Nanobody variants against a bacterial DUF2185 domain-containing protein

A phenylalanine on a strand of the target, a bacterial DUF2185 domain-containing protein, offered a hydrophobic surface in a site otherwise rich in charged and polar residues. All structures and outcomes here were computed, not measured, with each effect obtained by comparing the scores of predicted interfaces.

Target sequence: MKLNDESDNKPVITTRYVLDANSLITYVVYDEDGDWQFFSDEDITESDACVVSVKQILELDDSLNELDLKPGQAAERSDADAPWQTIKQKSSRNNSFAEDDEN

Starting nanobody: EVQLLESGGGEVQPGGSLRLSCAASGFTFSDYIMSWYRQAPGKQREWVSEIQSDGDTYYAESVKGRFTISRDNAKNTLYLQMSSLRAEDTAVYYCAKLSFFGRKPFVAHWGQGTLVTVKP

Co-folded model of the target and the binder:
């Protein structure tokens, strides 16, 4: 799904840091319900969440126009000049049969 | 609507084997982390195994070497192959779909559960 093909009025999730502090968006999630989430680098809790429209979030950052994600994918970048990289989300669990020990 | 439907539970002798299945619908199965949990009578629900969207697998120490988690993305089905079953493996086994808030995972949906009984 391309973000810029969504309806302008579709609600999306972001944070008070993105809206009120102009923090750079560095992490984007597209979930199974077709919902979008937009985050900056701060430690985030659910109490920081805000709802805006697709139109509003696109007005904050032109780079978001390039996003094309499948449900369950995320995208990340290191700074404003870095390209978006599509990733699949992973848990932080140990990835071997307990024989590898630190994550 | 997300649905997770477990099957394959039943009664088995110690040292026996069972294969659990979880049929998934209402989401793009291949894009999500899937897990098995279990709850023995009178105990808290505990994590058993997990398979990441890229196929990486993880196991609780109590089941390593005996249980194998797998997925068939073409059939939208999660599996748990259980072998060398013991009495302490008696529990209701639950299929679970993980979701994320930012980078933080949580169980978004549970199945109804399937009972595994290992006879004494």
């Amino acid at each position: 799904m391309k973000l810029n093909d969504e309806s302008d009025n579709k609600p999306v999730i972001t944070t008070r840091y993105v809206l009120d502090a102009n923090s750079l968006i560095t992490y984007v999630v597209y979930d199974e319900d077709g919902d979008w989430q937009f985050f900056s680098d701060e430690d985030i809790t659910e109490s920081d969440a805000c709802v805006v429209s697709v139109k509003q979030i696109l007005e904050l950052d032109d780079s978001l126009n390039e996003l094309d994600l499948k449900p369950g994918q995320a995208a990340e970048r290191s700074d404003a000049d870095a390209p978006w990289q599509t990733i699949k989300q992973k848990s932080s669990r140990n990835n071997s049969f307990a024989e590898d020990d630190e994550n | 609507e997300v649905q997770l439907l477990e099957s394959g539970g039943g009664e088995v002798q110690p040292g026996g084997s069972l294969r659990l299945s979880c049929a998934a619908s209402g989401f793009t199965f291949s894009d999500y982390i899937m897990s098995w949990y279990r709850q023995a009578p009178g105990k808290q629900r505990e994590w058993v195994s997990e398979i990441q969207s890229d196929g990486d697998t993880y196991y609780a120490e109590s089941v390593k070497g005996r249980f194998t988690i797998s997925r068939d993305n073409a059939k939208n089905t999660l599996y748990l192959q259980m072998s060398s079953l013991r009495a302490e493996d008696t529990a209701v086994y639950y299929c679970a779909k993980l979701s994320f808030f930012g980078r933080k995972p949580f169980v978004a949906h549970w199945g109804q559960g399937t009972l595994v009984t290992v006879k004494p």

In the starting model, F101 in the binder's CDR3 loop lay against that phenylalanine, F39. CDR1 faced target E32, and CDR2 met the target loop from K90 to R93. Numbering is sequential along each chain and follows no antibody scheme. Each variant was compared with the reference, the best design up to that point.

R103Y replaced a CDR3 arginine that rested on target Y27 and formed a salt bridge with E76. The variant was far inferior by the score. It could not be placed reliably, so no contacts explained the drop, though a long, rigid tyrosine may have fitted poorly.

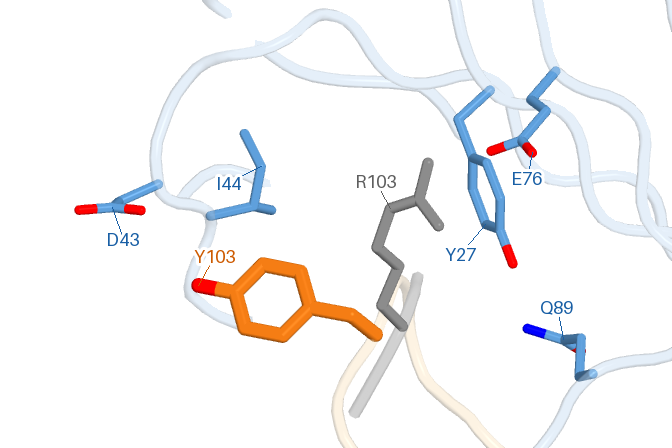
R103Y laid onto the reference pose, with the old side chain gray, the new one orange and target residues, including Y27 and E76, blue. Throughout, dashed lines are the polar contacts of just the one model drawn; the text goes by what most predictions agree on, which may be fewer bonds.

Y32S shortened a CDR1 tyrosine that lay against target E32 and G72, hydrogen bonding to both backbones and the E32 side chain. By the score this variant was superior, and it became the reference. Serine made no lasting contact, but the binder shifted: its K97 gained a salt bridge with target D33 and its Y37 a hydrogen bond to target R93, while its Y58 left R93. Removing the ring probably allowed better contacts elsewhere.

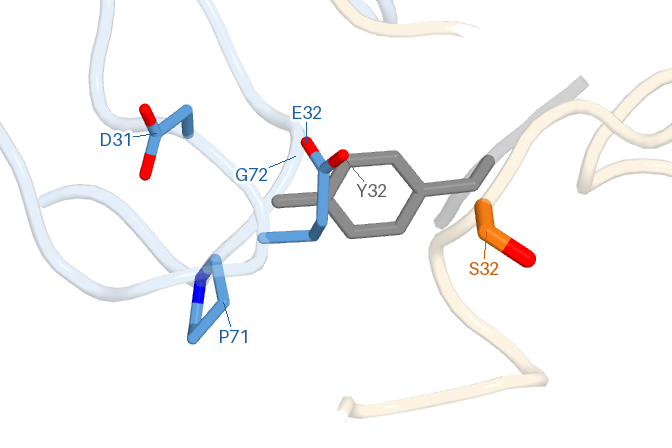
Y32S beside target D31, E32, P71 and G72.

R103I put a branched hydrocarbon in place of the arginine that contacted target Y27 and E76. The result was markedly inferior by the score. The binder adopted a different pose, in which isoleucine had no stable partner. It presumably could not reproduce the packing of arginine's flat, polar end against Y27.

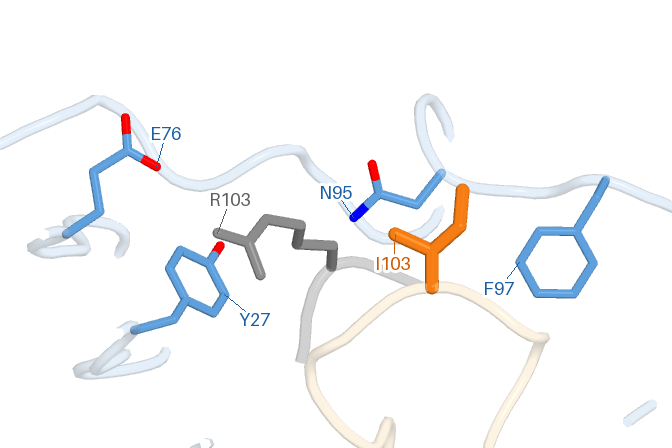
R103I with target Y27, E76, N95 and F97.

F27W enlarged a CDR1 residue that only grazed target D33. The score was essentially unchanged, and the reference stood. Tryptophan merely brushed target E32 and D33, and binder Y37 lost its hydrogen bond to target R93. The position seemed too peripheral to use a larger ring.

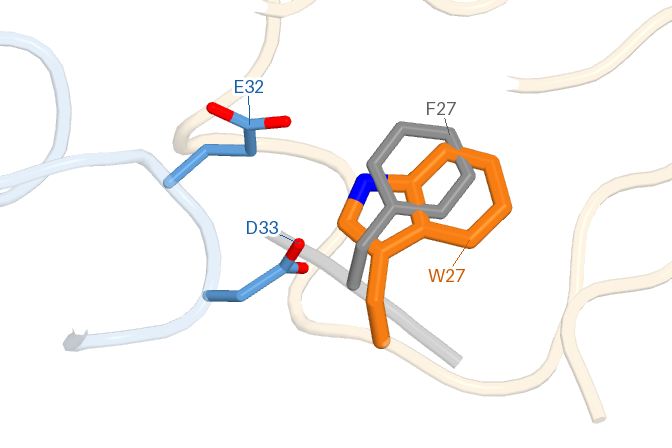
F27W near target E32 and D33.

In CDR2, Y58W exchanged a tyrosine that now leaned on target N94. This variant scored about level with the reference and was not kept. The pose shifted, tryptophan found no consistent contact, and binder I33 came away from target K90. Neither lost contact appeared to contribute much.

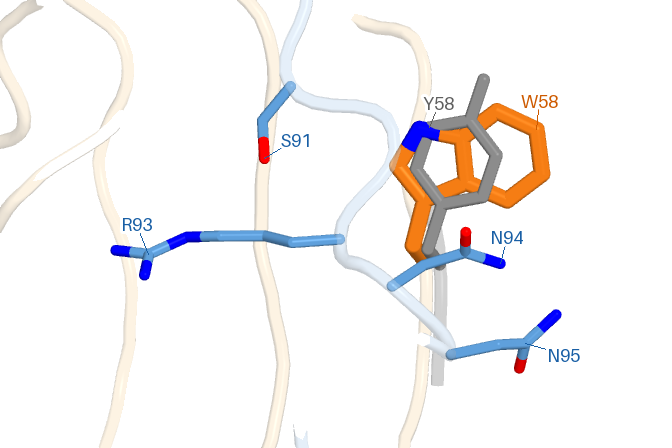
Y58W with target S91, R93, N94 and N95.

S99D added a negative charge at a CDR3 serine in glancing contact with target E32. It proved far inferior by the score. The prediction gave no dependable pose, but repulsion from the target's acidic run of D31, E32 and D33 was a plausible cause.

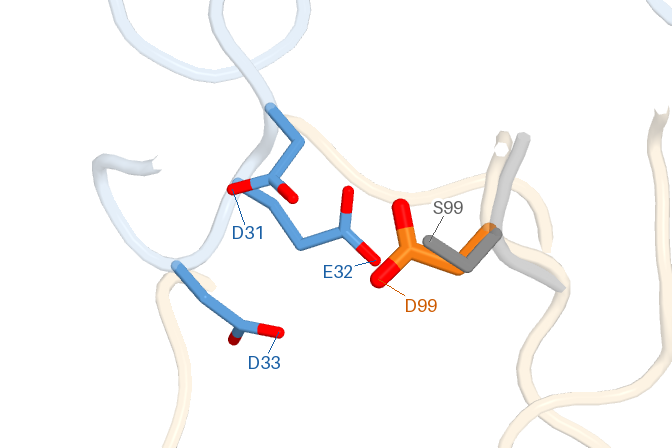
S99D laid onto the reference pose near target D31, E32 and D33.

G102M introduced a side chain at a CDR3 glycine whose backbone hydrogen bonded to target Q37 and Q89. By the score, the variant was greatly inferior. Its placement was uncertain. Glycine likely permitted a close approach or a backbone turn that methionine could not.

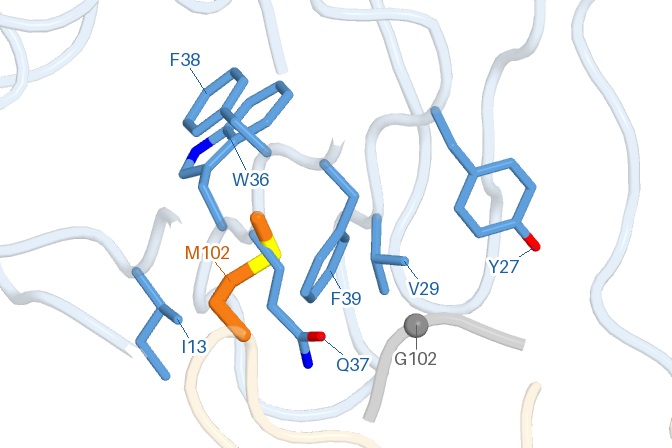
G102M laid onto the reference pose among target residues including Y27, V29, Q37 and F39.

K97T removed a CDR3 lysine that lay along target E32 and formed salt bridges with E32 and D33. This substitution left the design far inferior by the score. No reliable pose emerged, and a short, neutral threonine presumably lacked both the reach and the charge to engage the acidic pair.

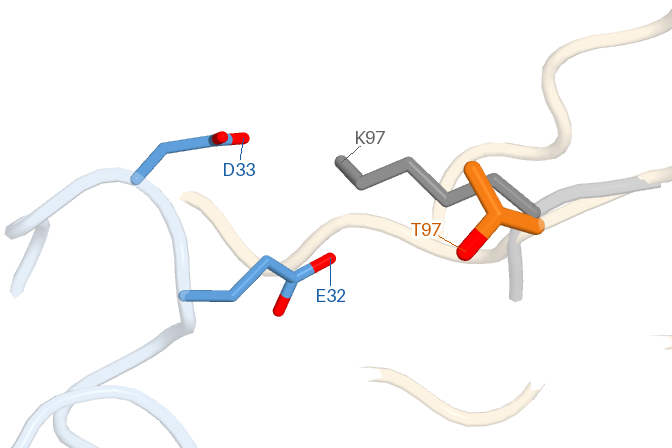
K97T laid onto the reference pose beside target E32 and D33.

F100L changed a CDR3 phenylalanine that packed against target Q89 and K90 while its backbone hydrogen bonded to Q37. The variant was inferior by a wide margin. Leucine kept the Q37 and Q89 contacts but lost K90. In the shifted pose, binder R103 gained a backbone hydrogen bond with target S92, while binder K97 lost its E32 packing and D33 salt bridge, and binder G102 its bond to Q89. The ring may have positioned the whole loop.

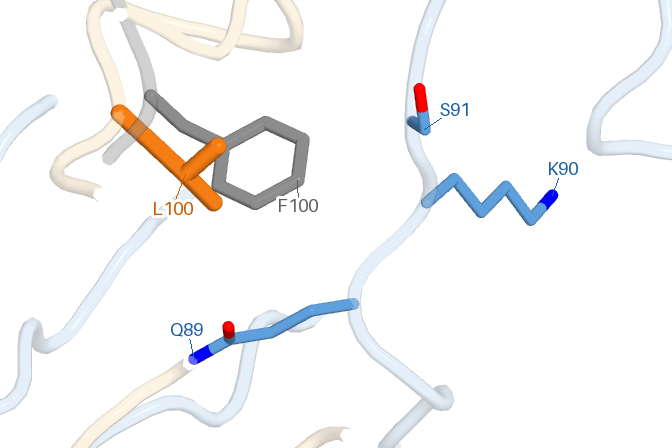
F100L with target Q89, K90 and S91.

D31T replaced a CDR1 aspartate that rested on target P71. The score hardly moved, so the reference was retained. Threonine touched P71 and E32 and hydrogen bonded to the E32 backbone. As the pose shifted, binder Q52 and D56 picked up target K88, and binder I33 lost K90. The added contacts brought no clear net benefit.

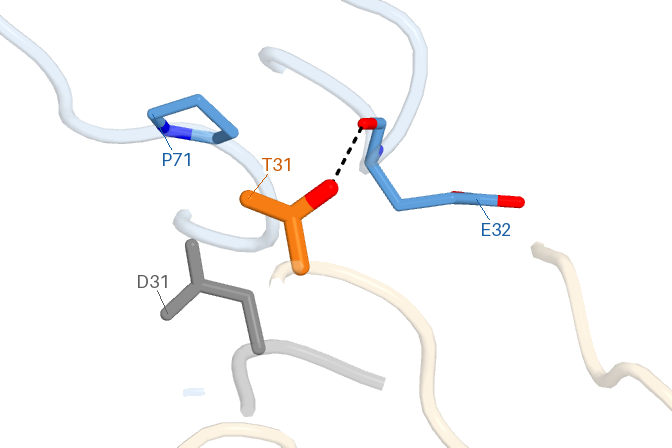
D31T beside target E32 and P71.

D31Y put an aromatic ring in place of the same aspartate next to target P71. This variant was superior by the score and became the reference, carrying Y32S with it. Tyrosine lay against both E32 and P71. Binder W47 gained packing on target S92 and binder Y58 a hydrogen bond to K90, while binder I33 and Y37 lost their contacts with K90 and R93. Since threonine had also removed the negative charge, the broad ring was the likelier source of the gain.

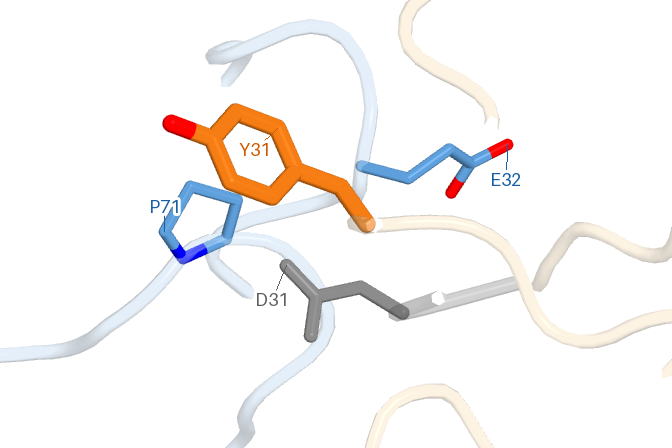
D31Y beside target E32 and P71.

G102R placed a long, charged side chain on the glycine whose backbone bonded to target Q37 and Q89. The score showed it to be far inferior. As with methionine, the binder could not be positioned with confidence, which suggested that the trouble was side-chain bulk or the loss of glycine's flexibility.

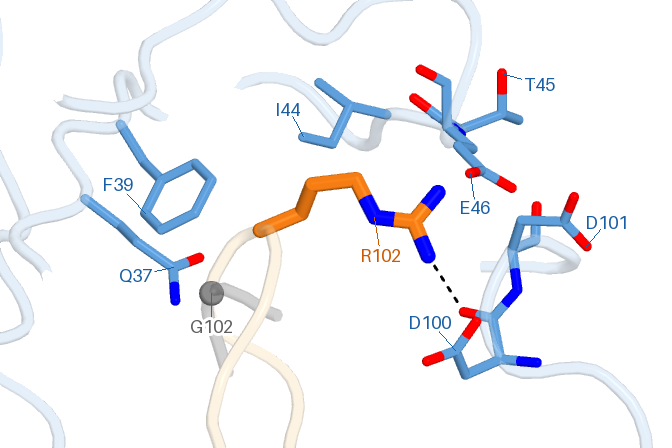
G102R with target residues including Q37, F39, I44 and E46.

F100L was tried on the reference containing D31Y, again replacing the ring that met target Q89 and K90. Here too it was greatly inferior by the score. This time no trustworthy pose was found, and the CDR1 substitution evidently did not compensate for the missing phenylalanine.

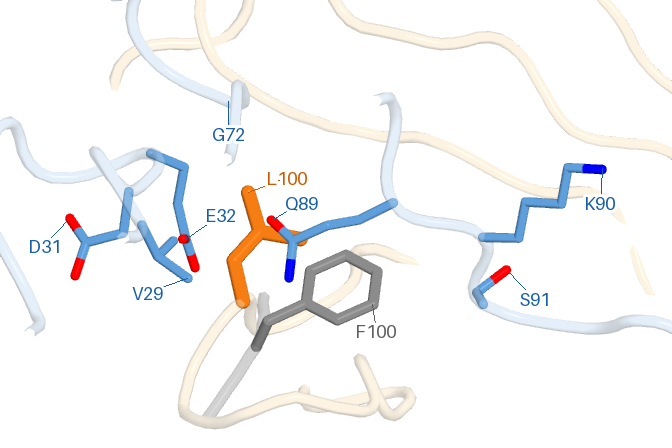
F100L with target residues including E32, Q89, K90 and S91.

F106Y added a hydroxyl to a CDR3 phenylalanine with no regular target partner. Variant and reference were comparable by the score, and the substitution was dropped. Tyrosine likewise stayed unengaged, which probably explained the tolerance, although binder Y58 lost its hydrogen bond to target K90.

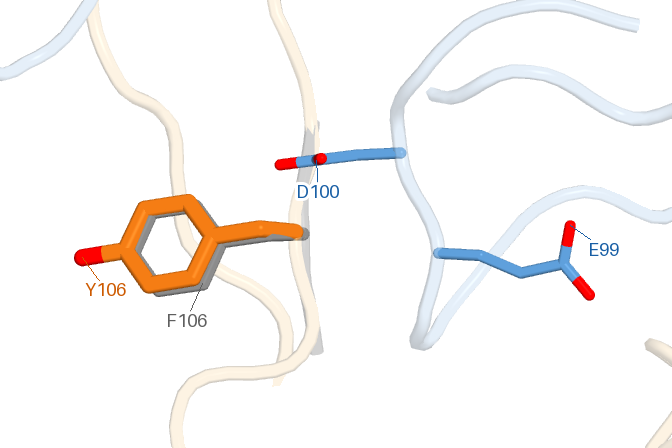
F106Y with target E99 and D100.

F100K swapped the ring lying on target Q89 and K90 for a flexible, positive side chain. By the score it was far inferior. Lysine retained the backbone bond to Q37 and the Q89 packing, but not K90. The pose shifted, contacts along target K90 to R93 rearranged, and binder K97 stopped packing against target E32. Repulsion by K90 may have contributed, but the result with neutral leucine pointed to loss of the ring.

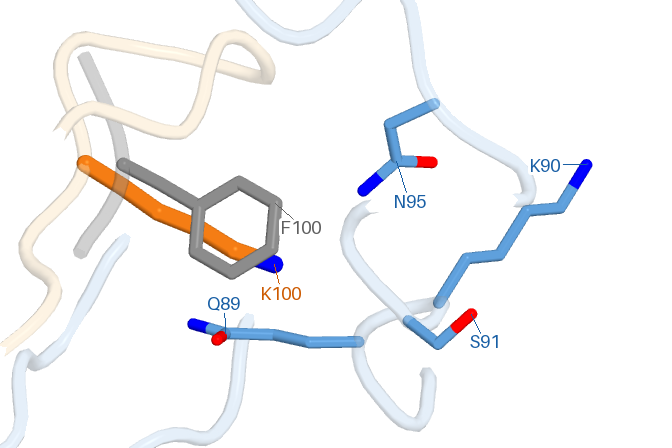
F100K with target Q89, K90, S91 and N95.

R103H substituted histidine for the arginine that met target Y27 and E76. The variant was roughly equivalent by the score and was not adopted. Histidine kept the Y27 packing without the salt bridge, and binder W47 left target S92 as the pose shifted. The salt bridge thus seemed dispensable, at least in this reference. A compact, flat, polar group may have fitted where tyrosine and isoleucine had not, though those were tested on earlier references.

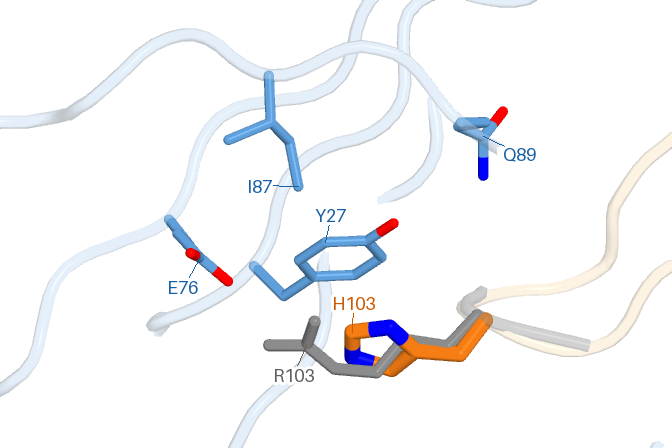
R103H with target Y27, E76, I87 and Q89.

K104E reversed the charge of a CDR3 lysine that had no persistent target contact. It was neither superior nor inferior by the score, and the lysine stayed. Glutamate also found no partner, suggesting that charge mattered little here. With a shift in pose, binder Q52 gained a hydrogen bond to target K88, while binder W47 and Y58 lost their contacts with S92 and K90.

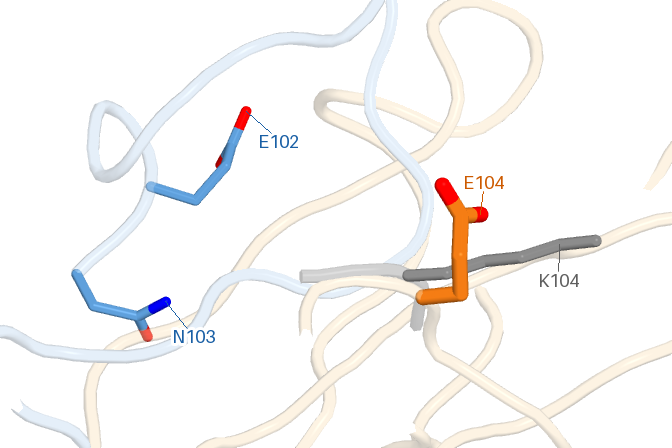
K104E with target E102 and N103.

Q52E gave a negative charge to a CDR2 position where glutamine hydrogen bonded to the backbone of target Q89. The variant came out superior by the score and was carried forward. In a shifted pose, glutamate packed against target K88 and formed a salt bridge with it. Binder W47 moved from target S92 to R93, and binder Y58 lost its bond to K90. A better charge match with this basic loop was the likely reason.

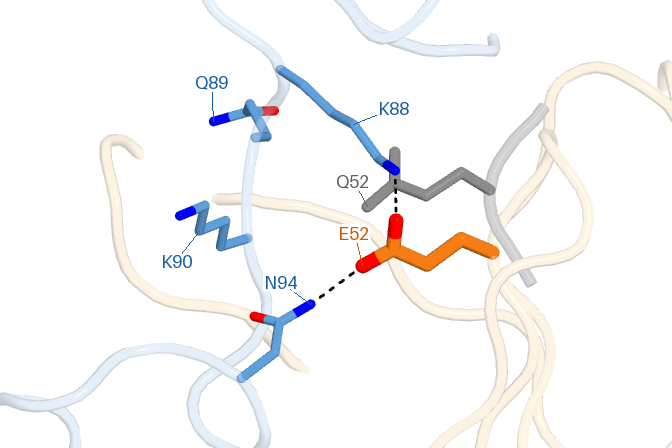
Q52E with target K88, Q89, K90 and N94.

The best design overall combined D31Y, Y32S and Q52E. It was far superior to the start by the score, and its interface was predicted with confidence.

Final nanobody: EVQLLESGGGEVQPGGSLRLSCAASGFTFSYSIMSWYRQAPGKQREWVSEIESDGDTYYAESVKGRFTISRDNAKNTLYLQMSSLRAEDTAVYYCAKLSFFGRKPFVAHWGQGTLVTVKP

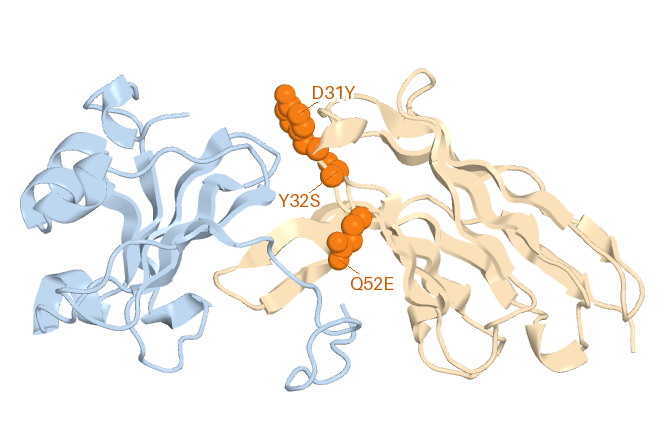
The whole final complex, with the target pale blue, the binder pale orange and the side chains that differ from the start as orange spheres.

The predictions favored a binder anchored by CDR3, with a long, positive K97 for target E32 and D33, an aromatic F100 against target Q89 and K90, and a glycine at 102 whose backbone reached target Q37 and Q89. Binder F101 covered the patch around target F39, although it was never varied. Position 103 appeared to need a flat, polar group against target Y27, with arginine and histidine scoring alike.

Around that core, the predictions favored an aromatic residue at binder position 31 against target E32 and P71, a small residue at 32, and an acidic CDR2, where E52, D54 and D56 all paired with target K88. Binder positions 27, 58, 104 and 106 accepted the substitutions tried without benefit. For predicted binding, the binder changes to avoid were an acid at 99 beside the target's acidic loop, a short neutral residue at 97, loss of the ring at 100, a bulky side chain at 102, and tyrosine or isoleucine at 103.